Researcher: The binder covers a mostly helical face of a carrier domain-containing protein from an unclassified Azospirillum, where hydrophobic side chains lie among charged ones.

The target is MAVIRQVEAAIRTALFDPDILVDEQTTAADVDGWDSLSHVRIILEIEKRLGISIDGSEASYVKTVGELVDLIGRILSRSGKVIQR

The starting minibinder is SERIDEIVESILRTLSRFPNLLEEIKKNKRKNARDLIHFLVWVLIRRYDADEEEIREVVIEVFRELGFSDEEIEEILELFEYIMYFYRRRRRR

A model of the two together, with the target as the first chain:
Amino acid sequence: MAVIRQVEAAIRTALFDPDILVDEQTTAADVDGWDSLSHVRIILEIEKRLGISIDGSEASYVKTVGELVDLIGRILSRSGKVIQR
Amino acid sequence: SERIDEIVESILRTLSRFPNLLEEIKKNKRKNARDLIHFLVWVLIRRYDADEEEIREVVIEVFRELGFSDEEIEEILELFEYIMYFYRRRRRR
């Protein structure tokens, strides 16, 4: 599954909303219920689903879903994990 | 208990990974209490498979460690019971 779809699934789980759709330009402000604390929940869910560790300060500075996907992609590449774009 | 203490320590360590978040919580205690309860309930269910009693105990201790008074925690527990009511209804689907 593509990284952006894994991010979308994590957002849905963390916010209890199975109908959320995101694209690369989506920001937290575009998504009801995405705030500072639910951002942490989203990051934790991504870590669990993908088996990675995301630096909390890097995660705090991403502005869009696309930037989050790029960050995750870099982490997966460094760890040698297989990703499907 | 030892399990509760370990969970509280782990949660505080997790929150410390997001330093701007801790400052925001301390700056606006009442504003952030509801969101912090939702965060704690979610984490405790999803990562620790905690039951409601364990969740209540962890909520009390985390809020205490973040500098909330006993009186503030009593008010927080009223909000907690309201939030747990909605979590129960969601899980019964």
């Amino acid at each position: 599954m593509a990284v952006i779809r894994q991010v979308e699934a994590a957002i849905r789980t963390a916010l209890f909303d199975p109908d959320i759709l995101v694209d690369e330009q989506t920001t937290a402000a575009d998504v009801d219920g995405w705030d500072s604390l639910s951002h942490v929940r989203i990051i934790l869910e991504i870590e669990k689903r993908l088996g990675i560790s995301i630096d909390g300060s890097e995660a705090s500075y991403v502005k869009t879903v696309g930037e989050l996907v790029d960050l995750i992609g870099r982490i997966l590449s460094r760890s040698g994990k297989v990703i499907q774009r | 208990s030892e399990r509760i203490d370990e969970i509280v320590e782990s949660i505080l360590r997790t929150l410390s990974r997001f330093p701007n978040l801790l400052e925001e919580i301390k700056k606006n205690k009442r504003k952030n209490a509801r969101d912090l309860i939702h965060f704690l309930v979610w984490v405790l269910i999803r990562r620790y498979d905690a039951d409601e009693e364990e969740i209540r105990e962890v909520v009390i201790e985390v809020f205490r460690e973040l500098g909330f008074s006993d009186e503030e925690i009593e008010e927080i527990l009223e909000l907690f019971e309201y939030i747990m009511y909605f979590y129960r209804r969601r899980r019964r689907r």

Modeller: All structures here are predicted, and each effect comes from comparing modelled interfaces, not from measurement. Every variant is judged against the parent, the best design so far.

Researcher: Binder Tyr87, in helix 5, rests on target Phe16. Is tyrosine 87 to glutamine tolerated without loss of predicted affinity?

Modeller: Yes, predicted affinity even improves, and this becomes the parent. Gln87 has no steady contact, but binder Phe18 gains target Ile43 and binder Pro19 gains target Ser57, while binder Arg46 leaves target Thr13. The binder may settle slightly differently.

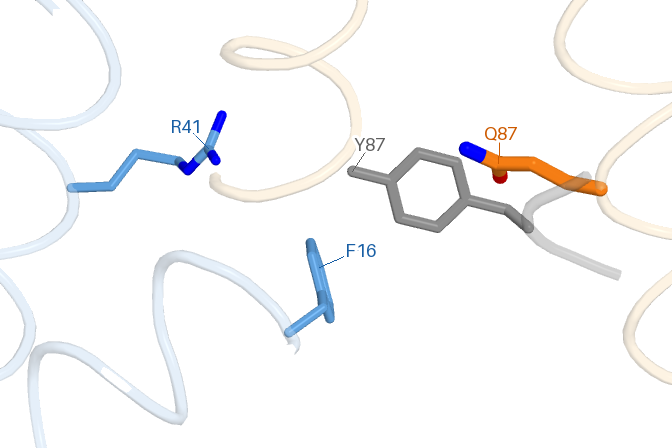
Tyrosine 87 to glutamine near target Phe16 and Arg41, with the old side chain gray, the new one orange and target residues blue. Here and below, any dashes link polar atoms that lie close in one sampled model; a bond that most other predictions lack is treated as absent in the text.

Researcher: Binder Leu36, in helix 3, touches target Leu37. Would you expect leucine 36 to tryptophan to destabilise the complex?

Modeller: Yes, it is likely destabilised. Tryptophan keeps that contact and binder Leu21 gains target Val40, but binder Pro19 loses target Ser57. The bulky ring may shift the neighbouring packing.

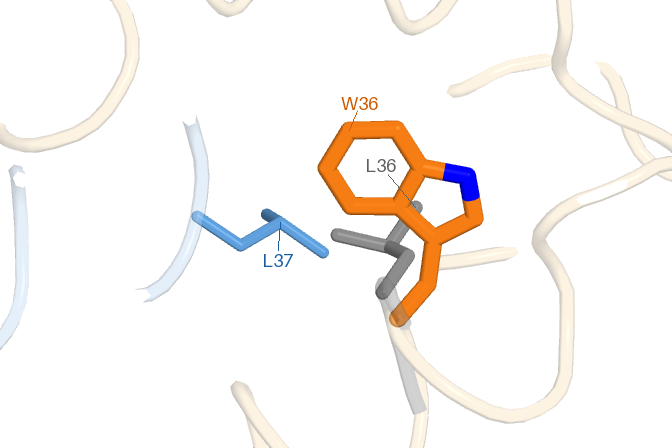
Leucine 36 to tryptophan beside target Leu37.

Researcher: Binder Arg47, in helix 3, grazes target Leu44. How does the arginine 47 to phenylalanine variant compare?

Modeller: It is predicted to bind more tightly and becomes the parent. The ring lies against target Leu44 and Lys48, probably a better match for a leucine and a lysine's hydrocarbon stem than another positive charge.

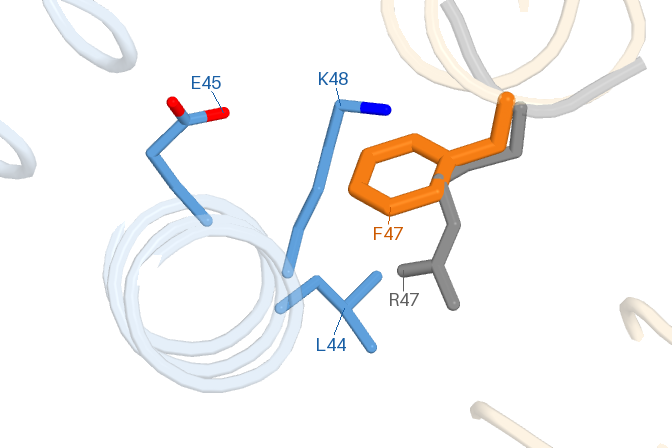
Arginine 47 to phenylalanine with target Leu44, Glu45 and Lys48.

Researcher: In helix 3, binder Phe39 covers target Leu37, Val40 and Arg41, and binder Arg46 forms a salt bridge with target Glu45. With phenylalanine 39 to glutamine and arginine 46 to lysine, is binding predicted to drop?

Modeller: Yes, sharply, and no reliable pose emerges. Glutamine plausibly suits that hydrophobic patch poorly, and lysine keeps the charge but not arginine's reach, though I cannot separate the two effects.

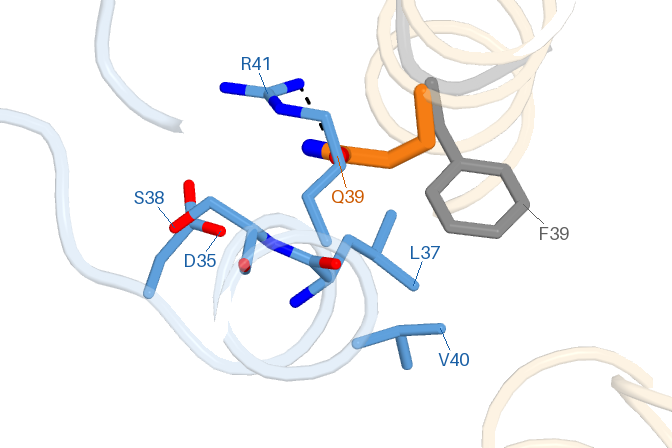
Phenylalanine 39 to glutamine with target Asp35, Leu37, Ser38, Val40 and Arg41.

Researcher: Binder Asp35 sits near the target's own Asp35, and binder Trp42 contacts target Ala14, Phe16 and Arg41. Do aspartate 35 to tyrosine, tryptophan 42 to glutamine and arginine 46 to glutamine make the modelled binder stickier?

Modeller: No, it is predicted to be far less sticky, with its placement uncertain. Losing both a large ring and the salt bridge may outweigh any relief of charge repulsion.

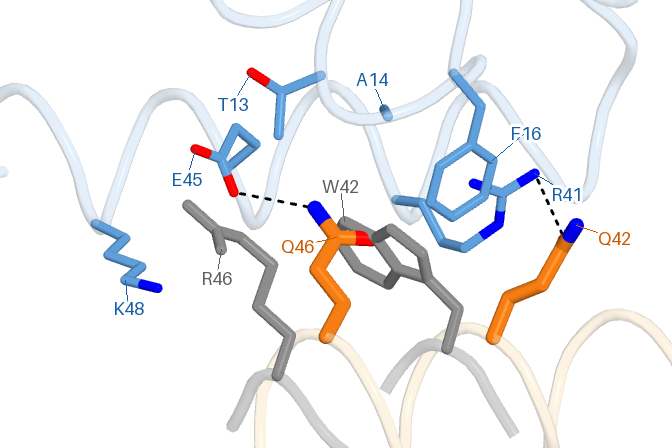
Tryptophan 42 to glutamine and arginine 46 to glutamine near target Phe16, Arg41 and Glu45.

Researcher: Binder Arg17, in helix 1, pairs with target Glu47 and hydrogen-bonds to the backbone of target Ile54. Are arginine 17 to serine, arginine 46 to asparagine and phenylalanine 47 to lysine tolerated together?

Modeller: No, predicted affinity is lost. Binder Ser17 makes a backbone hydrogen bond with target Ser57, but both salt bridges vanish. Binder Asn46 only brushes target Lys48, Lys47 has no steady partner, and Thr14 leaves target Leu44. Any of these losses could contribute.

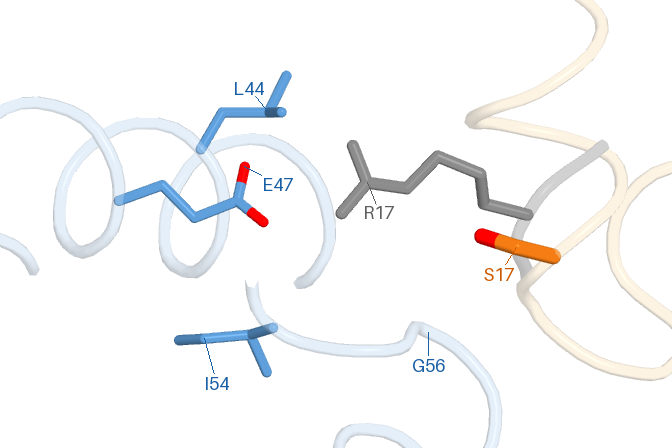
Arginine 17 to serine with target Leu44, Glu47, Ile54 and Gly56.

Researcher: Binder Arg46 pairs with target Glu45 but also lies near the like-charged target Arg49. Would you expect arginine 46 to leucine to destabilise the complex?

Modeller: Yes, it is likely much less stable, and no dependable pose remains. Since this swap stands alone, it suggests the salt bridge is worth more than the repulsion costs.

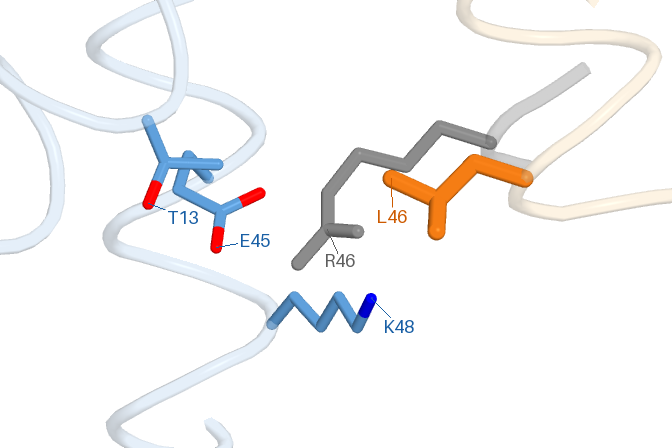
Arginine 46 to leucine with target Thr13, Glu45 and Lys48.

Researcher: Binder Ile25, in helix 2, skims target Leu37. How does a variant with isoleucine 25 to asparagine and arginine 17 to lysine bind?

Modeller: Far more weakly, by prediction, and without a trustworthy pose. Lysine may not reach target Glu47 and Ile54 together as arginine does, but the polar asparagine could also be responsible.

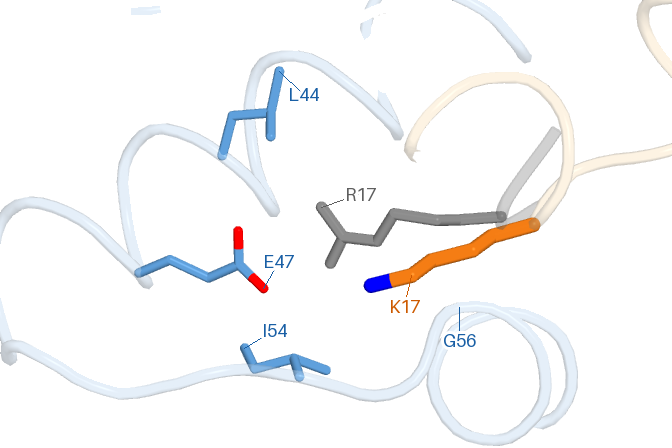
Arginine 17 to lysine with target Leu44, Glu47, Ile54 and Gly56.

Researcher: Binder Pro19, in a loop, touches target Ser57, binder Glu24 grazes target Ser36, and binder Phe47 covers target Leu44 and Lys48. With proline 19 to alanine, glutamate 24 to glutamine and phenylalanine 47 to alanine, is binding predicted to drop?

Modeller: Yes, steeply, leaving the pose unresolved. The alanines remove a ring's packing and perhaps loosen the loop, though no swap is isolated.

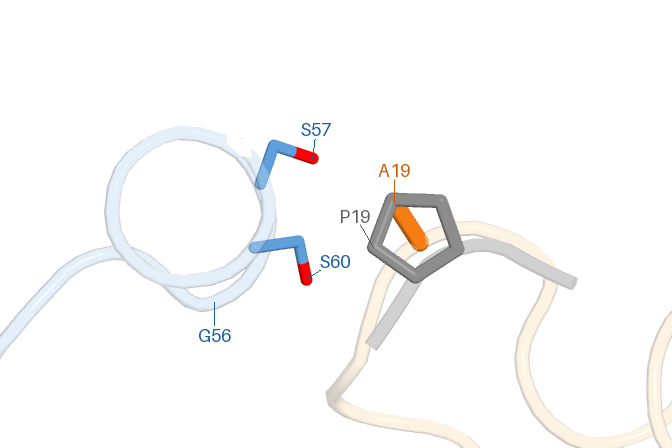
Proline 19 to alanine with target Gly56, Ser57 and Ser60.

Researcher: Binder Phe18, in that loop, sits against target Val40, Ile43 and Gly56. Does phenylalanine 18 to tryptophan make the modelled binder stickier?

Modeller: No, it is predicted to be far less sticky. Tryptophan keeps those partners and adds target His39 and Ala59, so the contacts alone don't explain it. The site may be too snug for a larger ring.

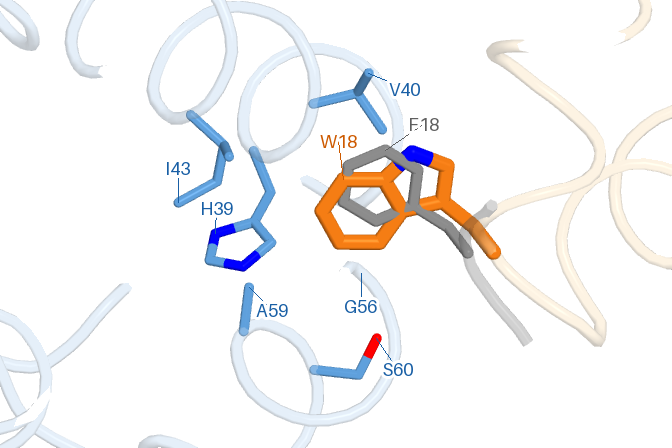
Phenylalanine 18 to tryptophan among target His39, Val40, Ile43, Gly56, Ala59 and Ser60.

Researcher: Take binder Arg17, paired with target Glu47, and binder Phe39, over target Leu37 and Val40. Are arginine 17 to leucine and phenylalanine 39 to tyrosine tolerated?

Modeller: No, predicted affinity falls heavily and the pose is uncertain. Leucine cannot form the salt bridge, and tyrosine brings a hydroxyl to a hydrophobic patch. Either might be costly.

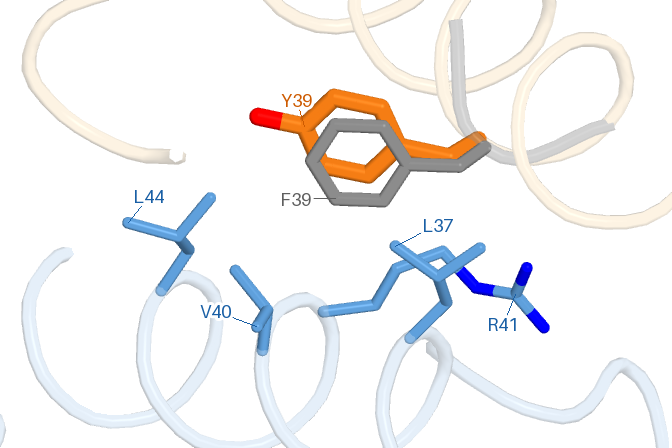
Phenylalanine 39 to tyrosine, laid onto the parent's pose, with target Leu37, Val40, Arg41 and Leu44.

Researcher: Binder Trp42 contacts target Ala14, Phe16 and Arg41, while binder Glu2 and Tyr82 have no steady partners. Would you expect glutamate 2 to proline, tryptophan 42 to phenylalanine and tyrosine 82 to glutamate to destabilise the complex?

Modeller: No, it is likely stabilised, and all three carry forward. Binder Phe42 keeps the same partners, and the other two still make no steady contact. The smaller ring evidently suffices, but the gain could come from any of them.

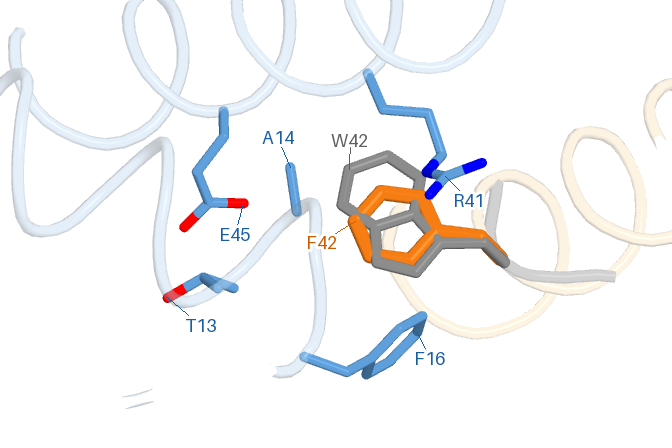
Tryptophan 42 to phenylalanine with target Thr13, Ala14, Phe16, Arg41 and Glu45.

Researcher: Binder Asp35 still faces target Asp35, while binder Leu44 and Arg90 lack steady target contacts. How does a variant with aspartate 35 to proline, leucine 44 to alanine and arginine 90 to phenylalanine bind?

Modeller: More tightly, by prediction, making it the parent. Binder Pro35 lightly touches target Asp35 and Leu37, and the other two remain without partners. Removing the like-charge pairing may help, though that swap isn't isolated.

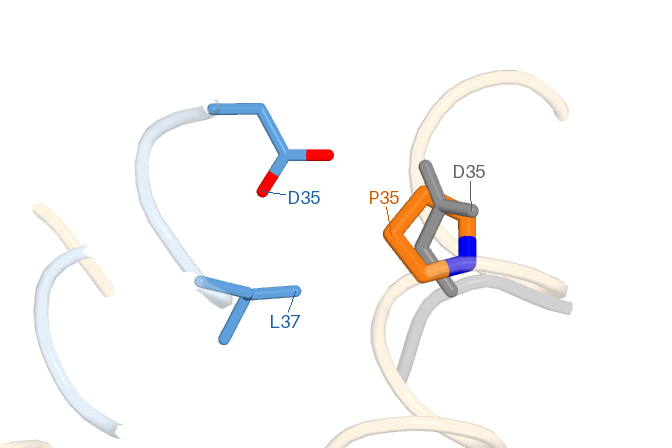
Aspartate 35 to proline with target Asp35 and Leu37.

Researcher: Binder Leu21, in helix 2, touches target Leu37, and binder Phe39 now spans target Leu37, Val40, Arg41 and Leu44. With leucine 21 to valine and phenylalanine 39 to leucine, is binding predicted to drop?

Modeller: Yes, it is predicted to drop. Binder Val21 adds target Val40, but binder Leu39 misses target Leu44, and binder Pro19 leaves target Ser57. The smaller side chains probably fill this patch less well.

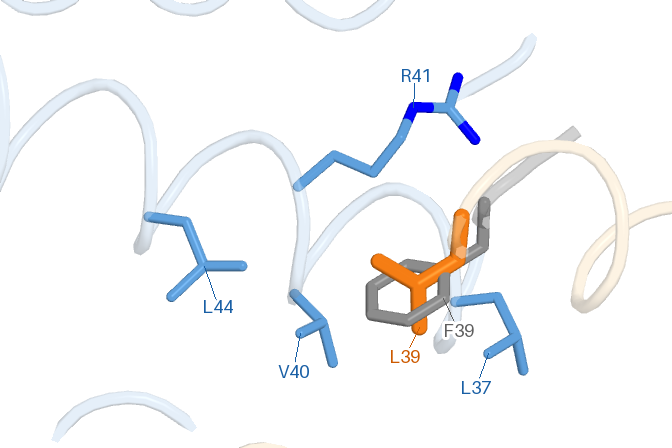
Phenylalanine 39 to leucine with target Leu37, Val40, Arg41 and Leu44.

Researcher: Binder Phe42 now meets target Thr13, Ala14, Phe16 and Arg41, and binder Val43 brushes target Leu44. Do phenylalanine 42 to leucine and valine 43 to alanine make the modelled binder stickier?

Modeller: No, it is predicted to be less sticky. Binder Leu42 loses target Thr13 and Ala14, Ala43 just grazes target Arg41, and other contacts reshuffle. Leucine may lack the ring's breadth, though alanine could contribute.

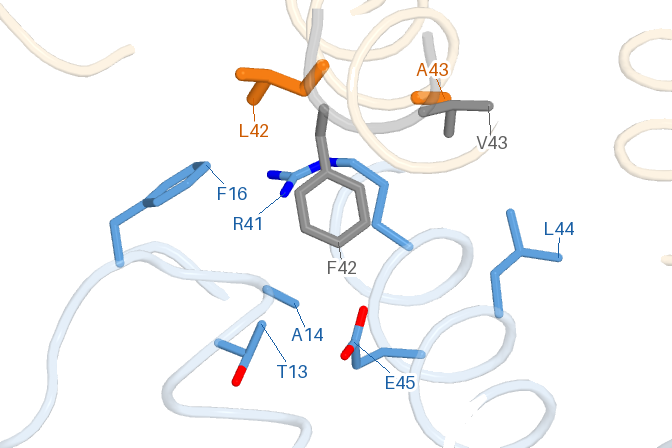
Phenylalanine 42 to leucine and valine 43 to alanine near target Thr13, Ala14, Phe16, Arg41 and Leu44.

Researcher: Binder Arg17 and Arg46 hold their salt bridges, and binder Phe47 covers target Leu44 and Lys48. Are arginine 17 to glutamine, arginine 46 to leucine and phenylalanine 47 to tyrosine tolerated?

Modeller: No, much predicted affinity is lost. Binder Gln17 makes a backbone hydrogen bond with target Ser57, Leu46 skims target Lys48, and Tyr47 keeps only target Leu44. Losing both salt bridges is a likely cause, consistent with leucine 46 alone.

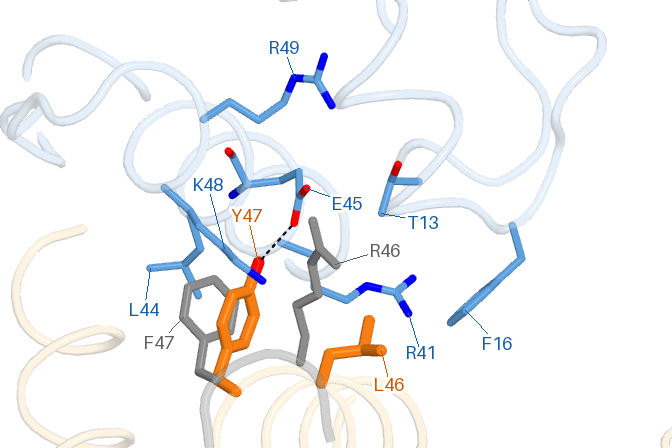
Phenylalanine 47 to tyrosine and arginine 46 to leucine near target Leu44, Glu45, Lys48 and Arg49.

Researcher: Binder Phe18 and Phe39 both lie on the patch around target Val40. Would you expect phenylalanine 18 to tyrosine and phenylalanine 39 to tyrosine to destabilise the complex?

Modeller: Yes, likely by a wide margin. Binder Tyr39 keeps its partners, but Tyr18 loses target Ile43 and Pro19 loses target Ser57, while Leu21 gains target Ser36. Burying hydroxyls may be costly here, though I can't say which matters more.

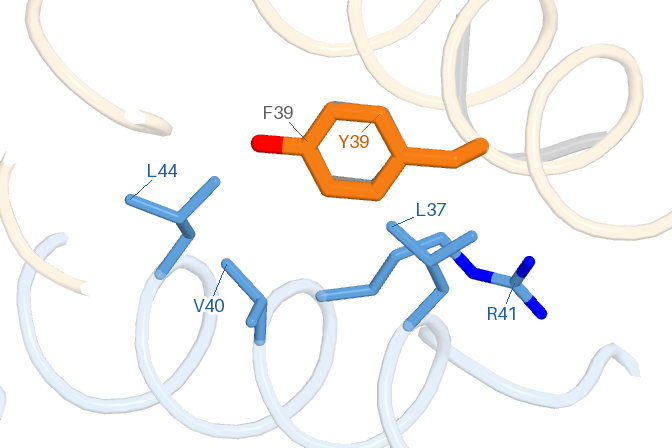
Phenylalanine 39 to tyrosine with target Leu37, Val40, Arg41 and Leu44.

Researcher: Binder Met84 and Arg91, in helix 5, have no steady target contacts. How does a variant with methionine 84 to phenylalanine and arginine 91 to leucine bind?

Modeller: It is predicted to bind more tightly, and both swaps are kept. Binder Phe84 makes no steady contact, but Leu91 joins binder Phe86, Gln87 and Phe90 in newly meeting target Phe16. The pair may let helix 5 shield that ring from water.

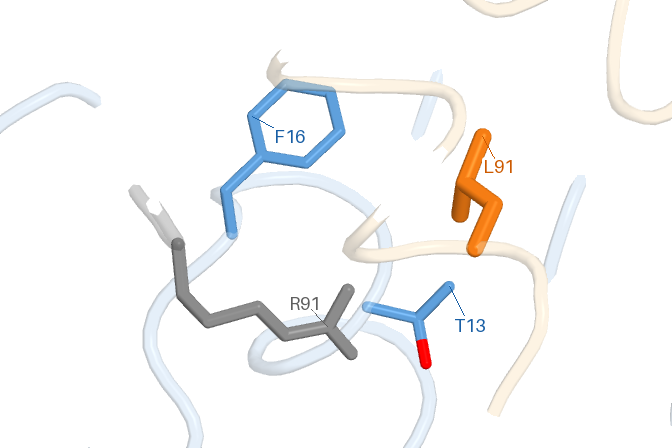
Arginine 91 to leucine near target Thr13 and Phe16, with the old binder laid onto the new pose.

Researcher: Which design is best overall?

Modeller: That variant, which has a confidently modelled interface and is predicted to bind far better than the start.

Its sequence is SPRIDEIVESILRTLSRFPNLLEEIKKNKRKNARPLIHFLVFVAIRFYDADEEEIREVVIEVFRELGFSDEEIEEILELFEEIFYFQRRFLRR

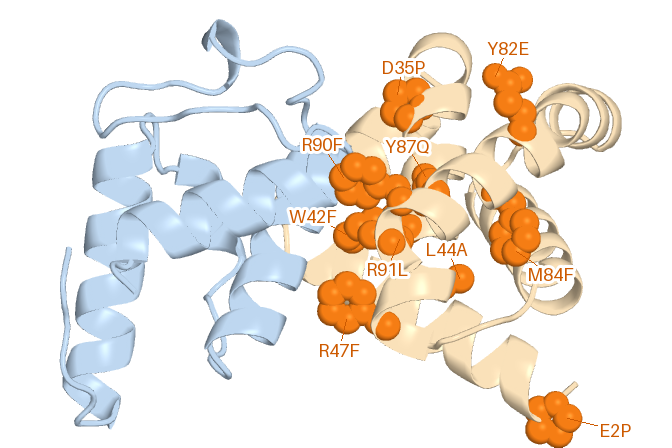
The final complex, target pale blue and binder pale orange, with side chains that differ from the start as orange spheres.

Researcher: What does this target want from a binder?

Modeller: The predictions favor phenylalanines at binder positions 18, 39 and 47, covering the hydrophobic stripe of target Leu37, Val40, Ile43 and Leu44. They favor enclosing target Phe16 with binder Phe42 and a mostly hydrophobic face of helix 5. Binder Arg17 and Arg46 supply salt bridges to target Glu47 and Glu45, with the evidence clearest for Arg46, and an uncharged residue seems preferable opposite target Asp35.

They disfavor tryptophan at binder positions 18 and 36. Variants that replaced either arginine, or made those phenylalanines smaller or more polar, also fared worse, although most carried several swaps at once.